# Side-chain swaps in a minibinder against a Salmonella RHS repeat protein

The binder covers the edge and one face of a β-sheet, with its adjoining loops, on an RHS repeat domain-containing protein from Salmonella enterica. The 65-residue starting design pairs its first strand with the sheet edge and lays its second helix across the face. All structures and changes in binding come from computation, not experiment.

Target: MASWRPLGEHRYAWDKSGRLTGHEMWSKTRSEQETRYRYDNRDQITSVLRLNADGPAQEERYRYTVNEQIAESRINGILSQHDYRNECVTQAGDSRYEYDTCGRVIKRTEQKRGFRPQEWRYRWDDFDRLREVKTPDGEVWQYRYDAFGRRTAKRNII

Starting binder: MELKFSIEQYKIKNDKDLAEFLAEIFKELEKKAKENGIDLDSKQFKRSLELVKDSVTDTYYERQR

In silico complex, binder last:
Amino acid sequence: MASWRPLGEHRYAWDKSGRLTGHEMWSKTRSEQETRYRYDNRDQITSVLRLNADGPAQEERYRYTVNEQIAESRINGILSQHDYRNECVTQAGDSRYEYDTCGRVIKRTEQKRGFRPQEWRYRWDDFDRLREVKTPDGEVWQYRYDAFGRRTAKRNII
Amino acid sequence: MELKFSIEQYKIKNDKDLAEFLAEIFKELEKKAKENGIDLDSKQFKRSLELVKDSVTDTYYERQR
Repeated sequence: MASWRPLGEHRYAWDKSGRLTGHEMWSKTRSEQETRYRYDNRDQITSVLRLNADGPAQEERYRYTVNEQIAESRINGILSQHDYRNECVTQAGDSRYEYDTCGRVIKRTEQKRGFRPQEWRYRWDDFDRLREVKTPDGEVWQYRYDAFGRRTAKRNII
Repeated sequence: MELKFSIEQYKIKNDKDLAEFLAEIFKELEKKAKENGIDLDSKQFKRSLELVKDSVTDTYYERQR
């Protein structure tokens, strides 16, 4: 630096409980980016607004279930609903999820407007390790594990 | 009541400089939190540190494009 002068600064705002409410990144003369955070009465983030000096603003909004899981998100105007069963997500945006009796995902279905449904299927062993994935394009991937549960092989067997 | 402070940024040339800047930010954030009776082990404070880390890190790498 020349060599003792700052290039800019970061400005922070907080509430009394320690939640970050604002973060500004300044050059010498202007705010290059400002981020604002809002929270509900359970301390969950409900809004993130990012203002940029040289670009479009970005916005995230969230609503939560009583179990503190995201019920709905809106990202730059795009809405996504999240449905749950036994605290396992069953729907997130264009994807639906099915689970076995142990709460492990066994099927993901993606349905985008104008496209055929896409389906992934998952198989698990008795130690909760993923053993097989069937992809929508017909590929079959199988996984092997050592005695410590570390993945030792992944292969496409179609 | 809103707590405010600022930290001056000098040139960040590489990942080491970024890590040093983040360490300075965290040191000051923890100092201000202690001064205001904020529990440093609380979920909301730890999340606030992560938000700052992610924002600063993402902005640094975006500027390197």

Every swap is in the binder, and each mutant is built on and compared with the running best.

## 1. K32L+S55T+V56L

K32L+S55T+V56L ranks far better than the start and becomes the running best. In helix 2, Thr55 hydrogen-bonds to target Tyr12, whereas serine bonded to His23. Leu56 packs against target His10, which valine only grazed, plausibly filling spare room. Position 32, in helix 1, has no stable contact either way. The binder's strand also changes register, pairing Met1 with target Trp14 and Leu3 with target Tyr12. No single swap can be credited.

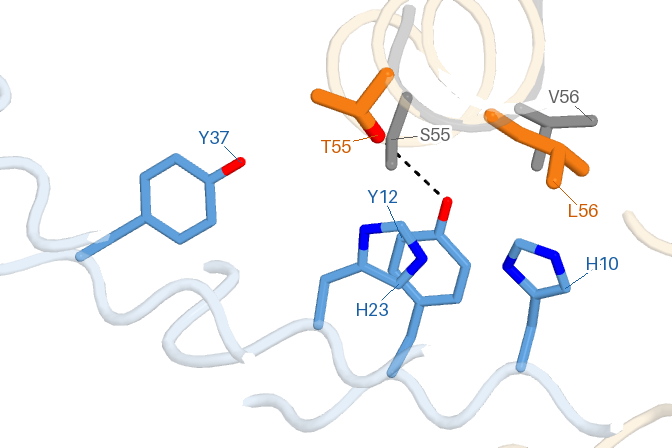
V56L and S55T near target His10, Tyr12, His23 and Tyr37, with the old binder overlaid on the new pose (old side chains gray, new orange, target blue). Throughout, dashed lines are the polar contacts of just the one model drawn; the discussion ignores those that don't recur across predictions.

## 2. Q44L+D58E

Q44L+D58E is predicted to be strongly deleterious. In helix 2, Gln44 hydrogen-bonds to the backbone of target Ser17; leucine still lies against target Arg19 but cannot make that bond. Glu58 loses the salt bridge that aspartate formed with target Arg131, and the binder shifts. Either polar loss could contribute.

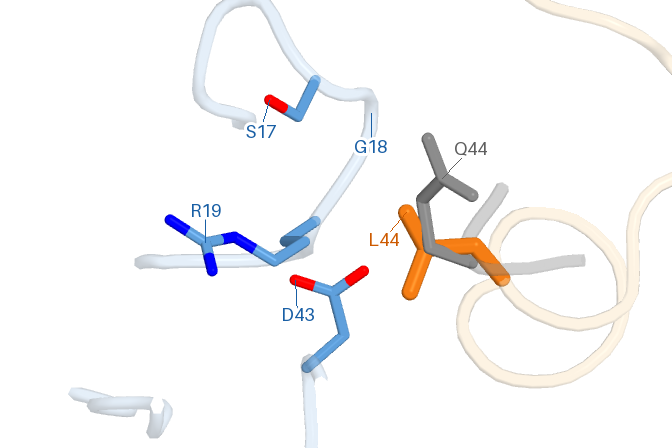
Q44L beside target Ser17, Gly18, Arg19 and Asp43.

## 3. F5H+L29F+Q44Y

In silico, F5H+L29F+Q44Y underperforms by a wide margin. His5 keeps its strand pairing but loses phenylalanine's packing on target His10. Phe29, in helix 1, reaches target Tyr12 as well as Trp14, and Tyr44 trades the bond to target Ser17 for one to Asp43. The pose moves, perhaps to accommodate the larger rings.

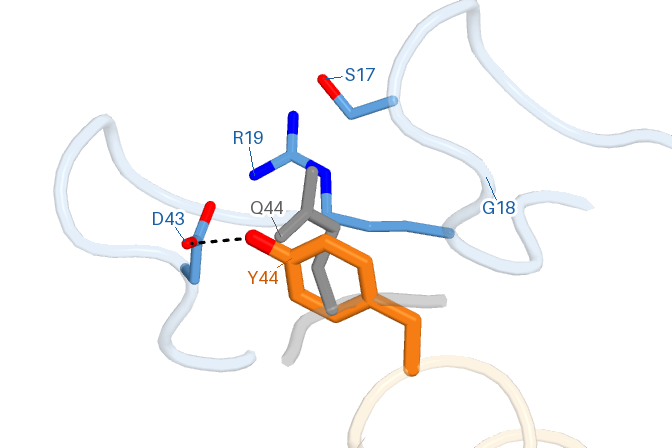
Q44Y with target Ser17, Gly18, Arg19 and Asp43.

## 4. R47N+E50Y

R47N+E50Y ranks about level with the running best and is not kept. Arg47 formed a salt bridge with target Asp126 and bonded to the Asp43 backbone, while Glu50 paired with target Arg123. Neither replacement holds a contact. These helix 2 charge pairs seem dispensable, possibly because water competes for them.

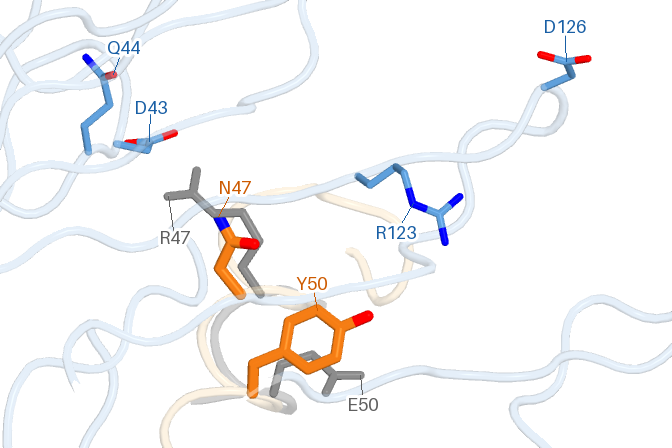
R47N and E50Y near target Asp43, Arg123 and Asp126.

## 5. Q44E+R63D

The Q44E+R63D mutant ranks worse. Glu44 gives up the bond to target Ser17 and puts a negative charge near target Asp43, a likely repulsion. Near the end of helix 2, Asp63 loses arginine's packing against target Leu7, and the pose changes.

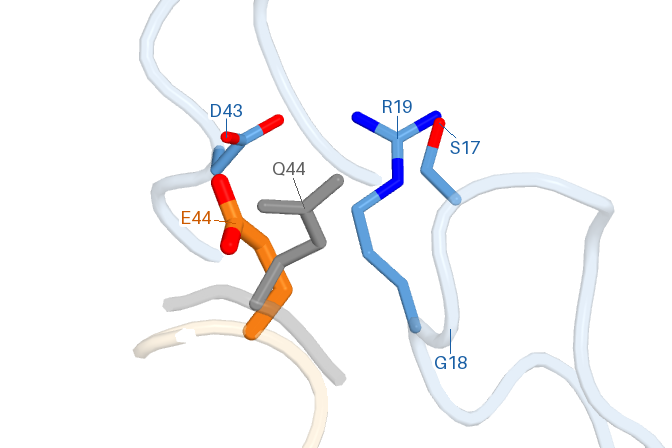
Q44E next to target Ser17, Arg19 and Asp43.

## 6. M1I+I38H+F45M

M1I+I38H+F45M ranks far worse. Ile1 retains the backbone bond to target Trp14 but no longer packs on it. His38, in a loop, only brushes target Gly18, where isoleucine rested, and Met45 keeps just the Trp14 part of phenylalanine's contact with target Trp14 and Gly18. Thinner hydrophobic cover may explain the result.

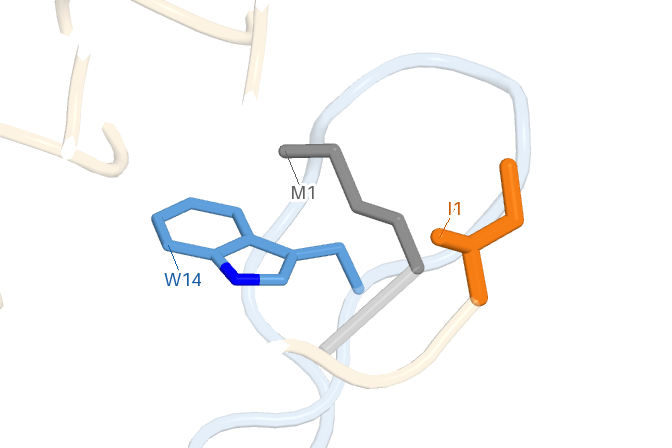
M1I beside target Trp14.

## 7. E8L+E50I

E8L+E50I is predicted to be deleterious. In the loop after the binder's strand, Glu8 hydrogen-bonded to the backbone of target Leu7; leucine instead lies against target Glu9, and the strand slips back to its starting register. Ile50 loses the bridge to target Arg123, but mutant 4 tolerated that, making position 8 the likelier cause.

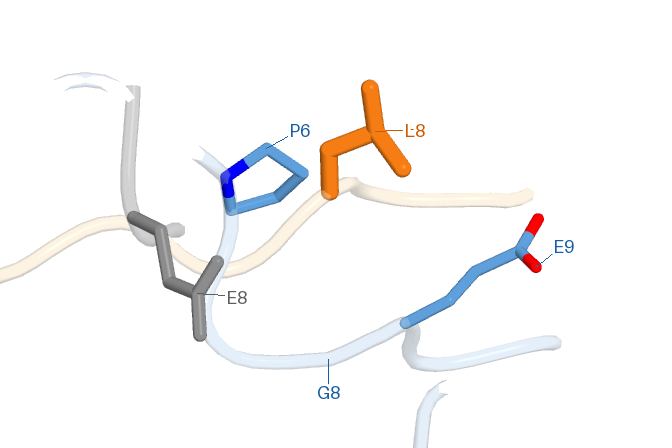
E8L near target Pro6, Gly8 and Glu9, with the old binder overlaid on the new pose.

## 8. Q44L+S48T

Q44L+S48T underperforms badly in silico. No reliable binding pose emerges, so the new contacts are unknown. Leucine cannot reproduce Gln44's bond to target Ser17. Ser48, in helix 2, hydrogen-bonds to target Trp14 and sits against Leu20, where threonine's extra methyl group may not fit.

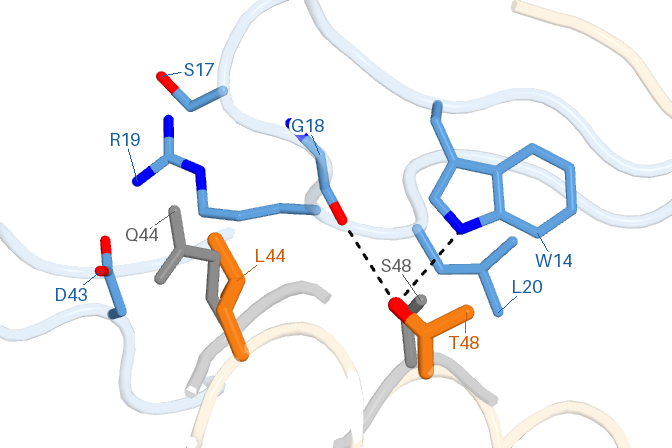
Q44L and S48T with target Trp14, Ser17, Arg19 and Leu20.

## 9. K4E+I38Q

A large deleterious effect is predicted for K4E+I38Q. On the strand, Lys4 packed against target Arg11 despite their like charges, yet glutamate finds no lasting partner. Gln38 exchanges isoleucine's packing on target Gly18 for a bond to the Asp15 backbone. The binder moves and Ser48 loses its bond to target Trp14, which may outweigh any relief of repulsion.

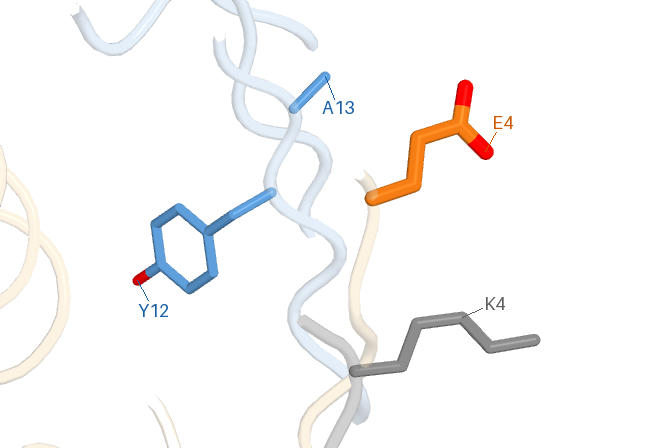
K4E near target Tyr12 and Ala13, with the old binder overlaid on the new pose.

## 10. L51M+R63S

L51M+R63S outperforms the running best in silico and replaces it. Met51, in the middle of helix 2, packs on target Leu20 and Tyr37 as leucine did, and Ser63 still touches target Leu7. Flexible methionine may fit this hydrophobic patch more comfortably, but the contacts do not explain the gain.

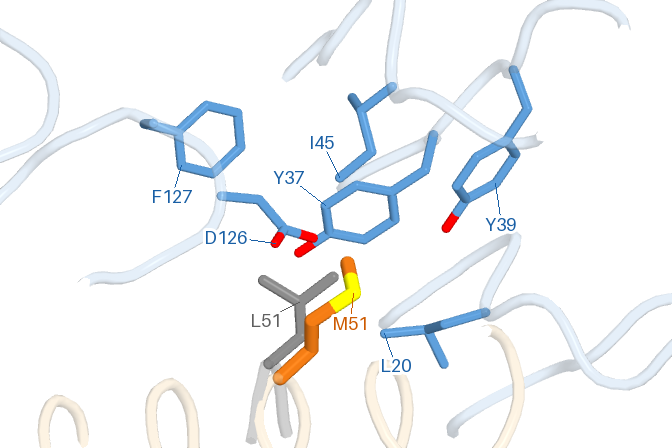
L51M among target Leu20, Tyr37, Tyr39 and Ile45.

## 11. M51W+D54N

M51W+D54N ranks worse. Tryptophan extends the packing at position 51 to target Tyr39 and Ile45, while Asn54, a turn further along the helix, loses aspartate's salt bridge with target Arg123. The ring may be too bulky, or the charge may be missed; broader contact does not secure a better rank.

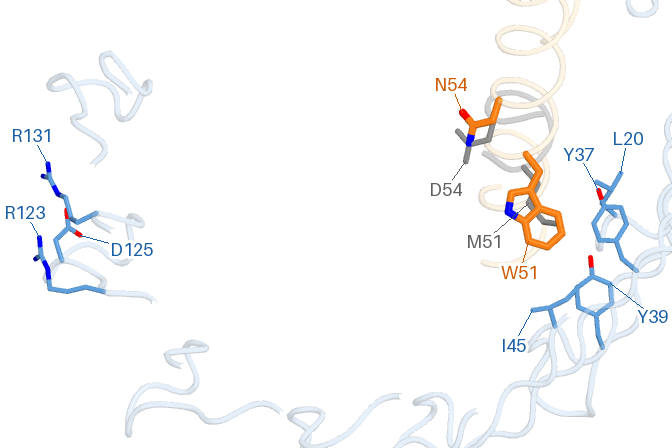
M51W and D54N with target Leu20, Tyr37, Tyr39, Ile45 and Arg123.

## 12. E8D+E50A

E8D+E50A is predicted to be neutral, and the running best stands. Asp8 makes a backbone-to-backbone bond with target Leu7, where glutamate was packing. Ala50 drops the bridge to target Arg123, again suggesting that this pair contributes little.

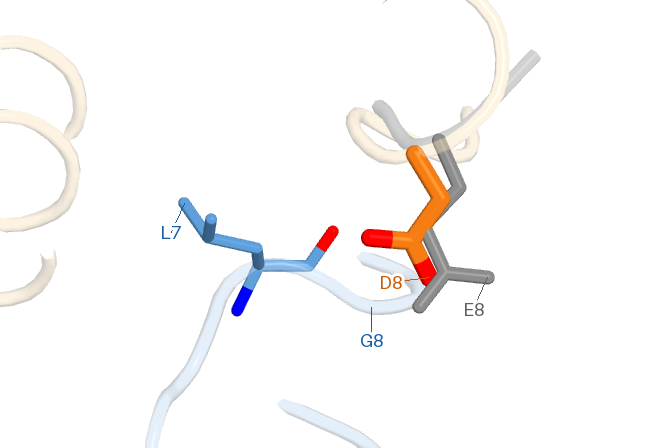
E8D beside target Leu7 and Gly8.

## 13. L29V+S48V+D54Y

The L29V+S48V+D54Y mutant ranks far worse. Val29 and Val48 both touch target Trp14, but valine lacks the hydroxyl through which Ser48 bonded to it. Binder Phe45 and Val52 also lose their packing on that tryptophan, suggesting a disturbed cluster. Tyr54 forfeits the bridge to target Arg123.

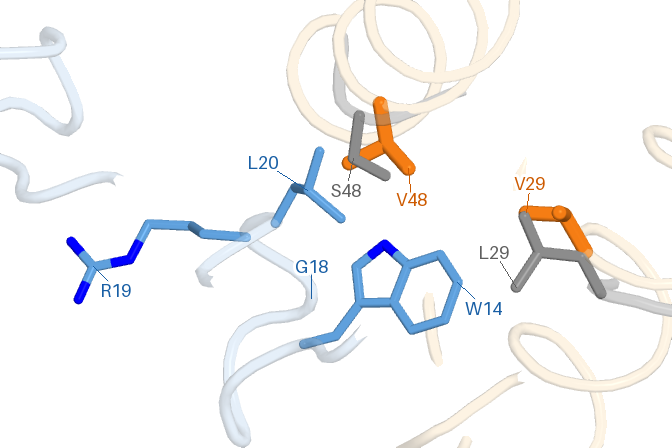
S48V and L29V around target Trp14, Gly18 and Leu20.

## 14. S48A+E50L

S48A+E50L falls far down the ranking. Ala48 keeps contact with target Leu20 but loses Trp14, as do binder Phe45 and Val52 in the shifted pose. Leu50 drops the apparently dispensable bridge to target Arg123. Alanine should not crowd the site, so the missing serine hydroxyl is the likelier problem.

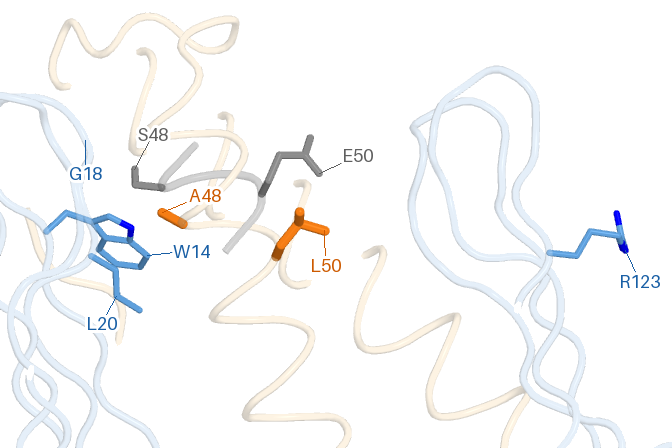
S48A and E50L with target Trp14, Leu20 and Arg123.

## 15. F5Y+L29E

F5Y+L29E underperforms in silico. The strand returns to its starting register, with Tyr5 packing on target Tyr12 and Trp14 instead of His10 and Tyr12. Glu29 scarcely reaches target Trp14, which leucine covered. A charge probably suits this hydrophobic spot poorly, though either swap could drive the slip.

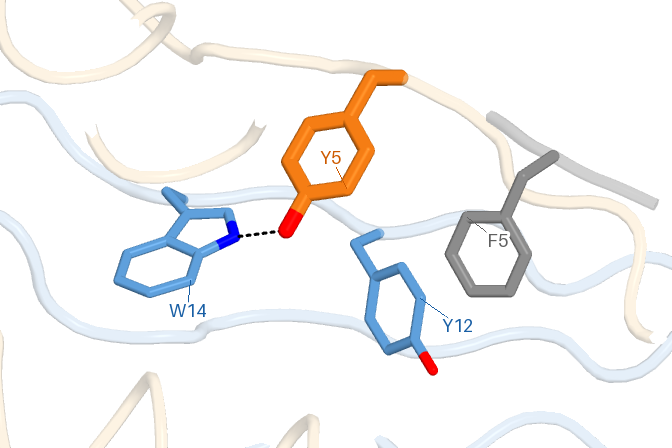
F5Y near target Tyr12 and Trp14, with the old binder overlaid on the new pose.

## 16. E2G+D54L

E2G+D54L is predicted to be highly deleterious. The complex cannot be modelled with confidence. Glu2 had little direct contact, but glycine's flexibility may destabilize the pairing strand. Leucine, meanwhile, cannot replace Asp54's salt bridge with target Arg123.

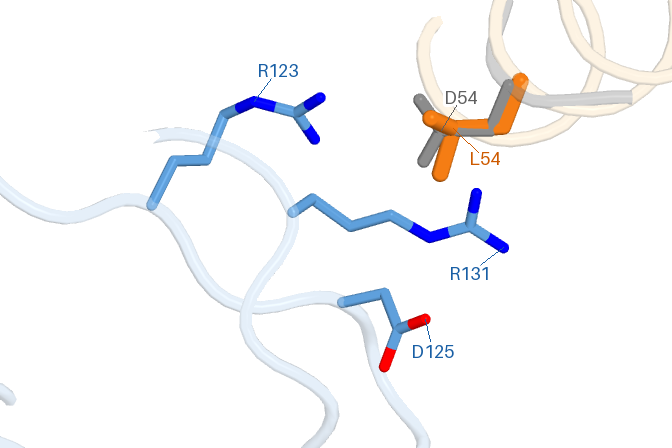
D54L near target Arg123, Asp125 and Arg131, with the mutant overlaid on the earlier design's pose.

## 17. K4R+R65V

The ranking is essentially unchanged by K4R+R65V, which is not carried forward. Arg4 packs on target Arg11 as lysine did, and the nearby like charge appears tolerable. At the binder's C-terminus, position 65 only skims the target with either side chain.

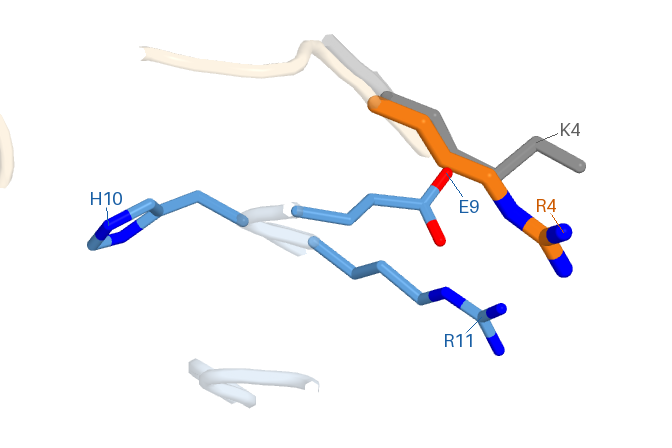
K4R beside target Glu9, His10 and Arg11.

## 18. M51K+T55I+D58Y

M51K+T55I+D58Y ranks far worse. Lys51 brings a charge to the hydrophobic patch at target Leu20 and Tyr37. Ile55 packs on target Tyr12 and His23 but lacks threonine's hydrogen bond, and Tyr58 loses the bridge to target Arg131. Any of these could underlie the drop and the altered pose.

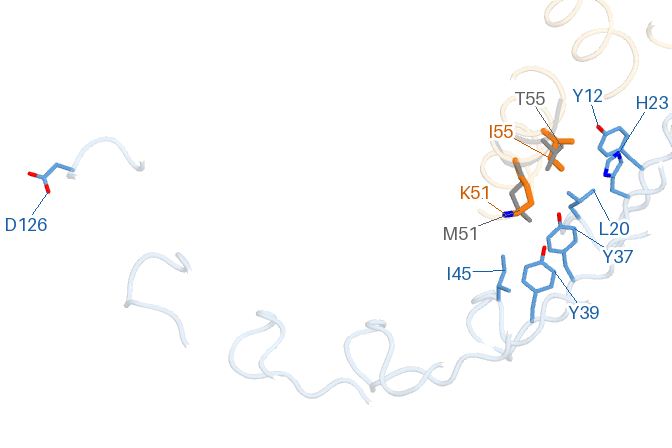
M51K and T55I with target Tyr12, Leu20, His23 and Tyr37.

## 19. I7M+E8D

I7M+E8D is predicted to be beneficial and becomes the running best. In the loop, Met7 keeps isoleucine's packing on target Leu7 and His10 and adds a backbone bond with Gly8. The shorter Asp8 bonds to the backbone of target Leu7 and Gly8, and binder Lys4 gains a salt bridge with target Glu9. E8D was neutral alongside E50A, so the gain may need Met7, alone or in combination.

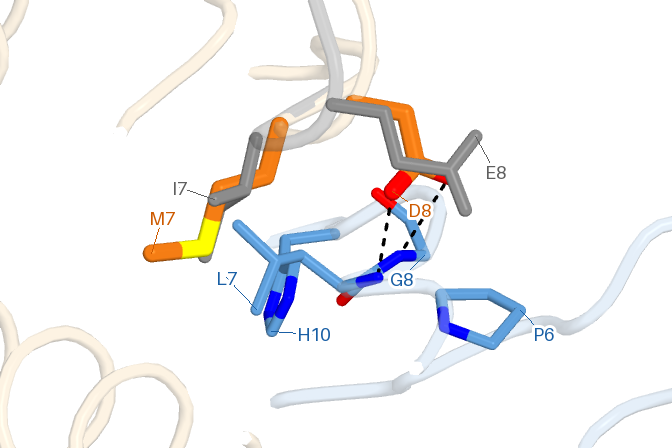
I7M and E8D against target Pro6, Leu7, Gly8 and His10.

## The final design and the target's preferences

The best design overall is mutant 19, carrying I7M+E8D+K32L+L51M+S55T+V56L+R63S. It ranks far better than the start, and its interface is predicted with confidence.

Final binder: MELKFSMDQYKIKNDKDLAEFLAEIFKELEKLAKENGIDLDSKQFKRSLEMVKDTLTDTYYESQR

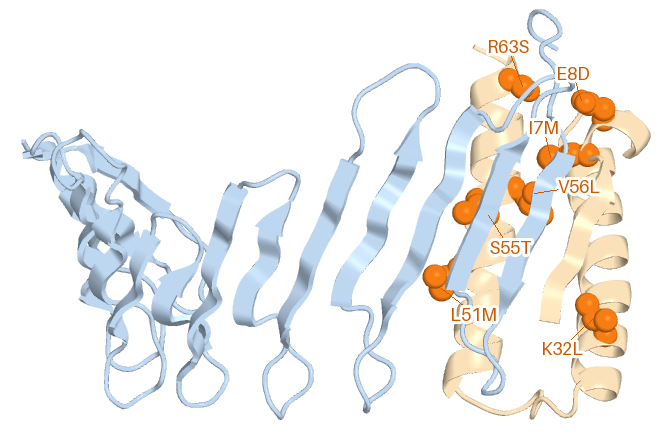
The final complex, with the target pale blue, the binder pale orange and side chains changed from the start as orange spheres.

Because swaps came in groups, single-position preferences are inferences. The predictions favor a strand that pairs binder Met1, Leu3 and Phe5 with target Trp14, Tyr12 and His10, followed by a loop in which Met7 and Asp8 grip target Leu7 and Gly8. They favor hydrophobic cover around target Trp14 and Gly18 from binder Leu29, Ile38, Phe45 and Val52, with Met51 on target Leu20 and Tyr37, and Leu56 on target His10 and Tyr12.

Within this packing, the favored polar groups are uncharged: binder Gln44 for the target's Ser17 backbone, Ser48 for its Trp14 and Thr55 for its Tyr12. Every mutant replacing Gln44, Ser48 or Asp54 ranks lower, although Asp54's role is less clear. Binder positions 47, 50 and 65 appear more permissive.

The predictions argue against removing those hydrogen-bonding groups, placing charges at binder positions 29 or 51, putting glycine in the strand, or adding bulk simply to touch more of the target.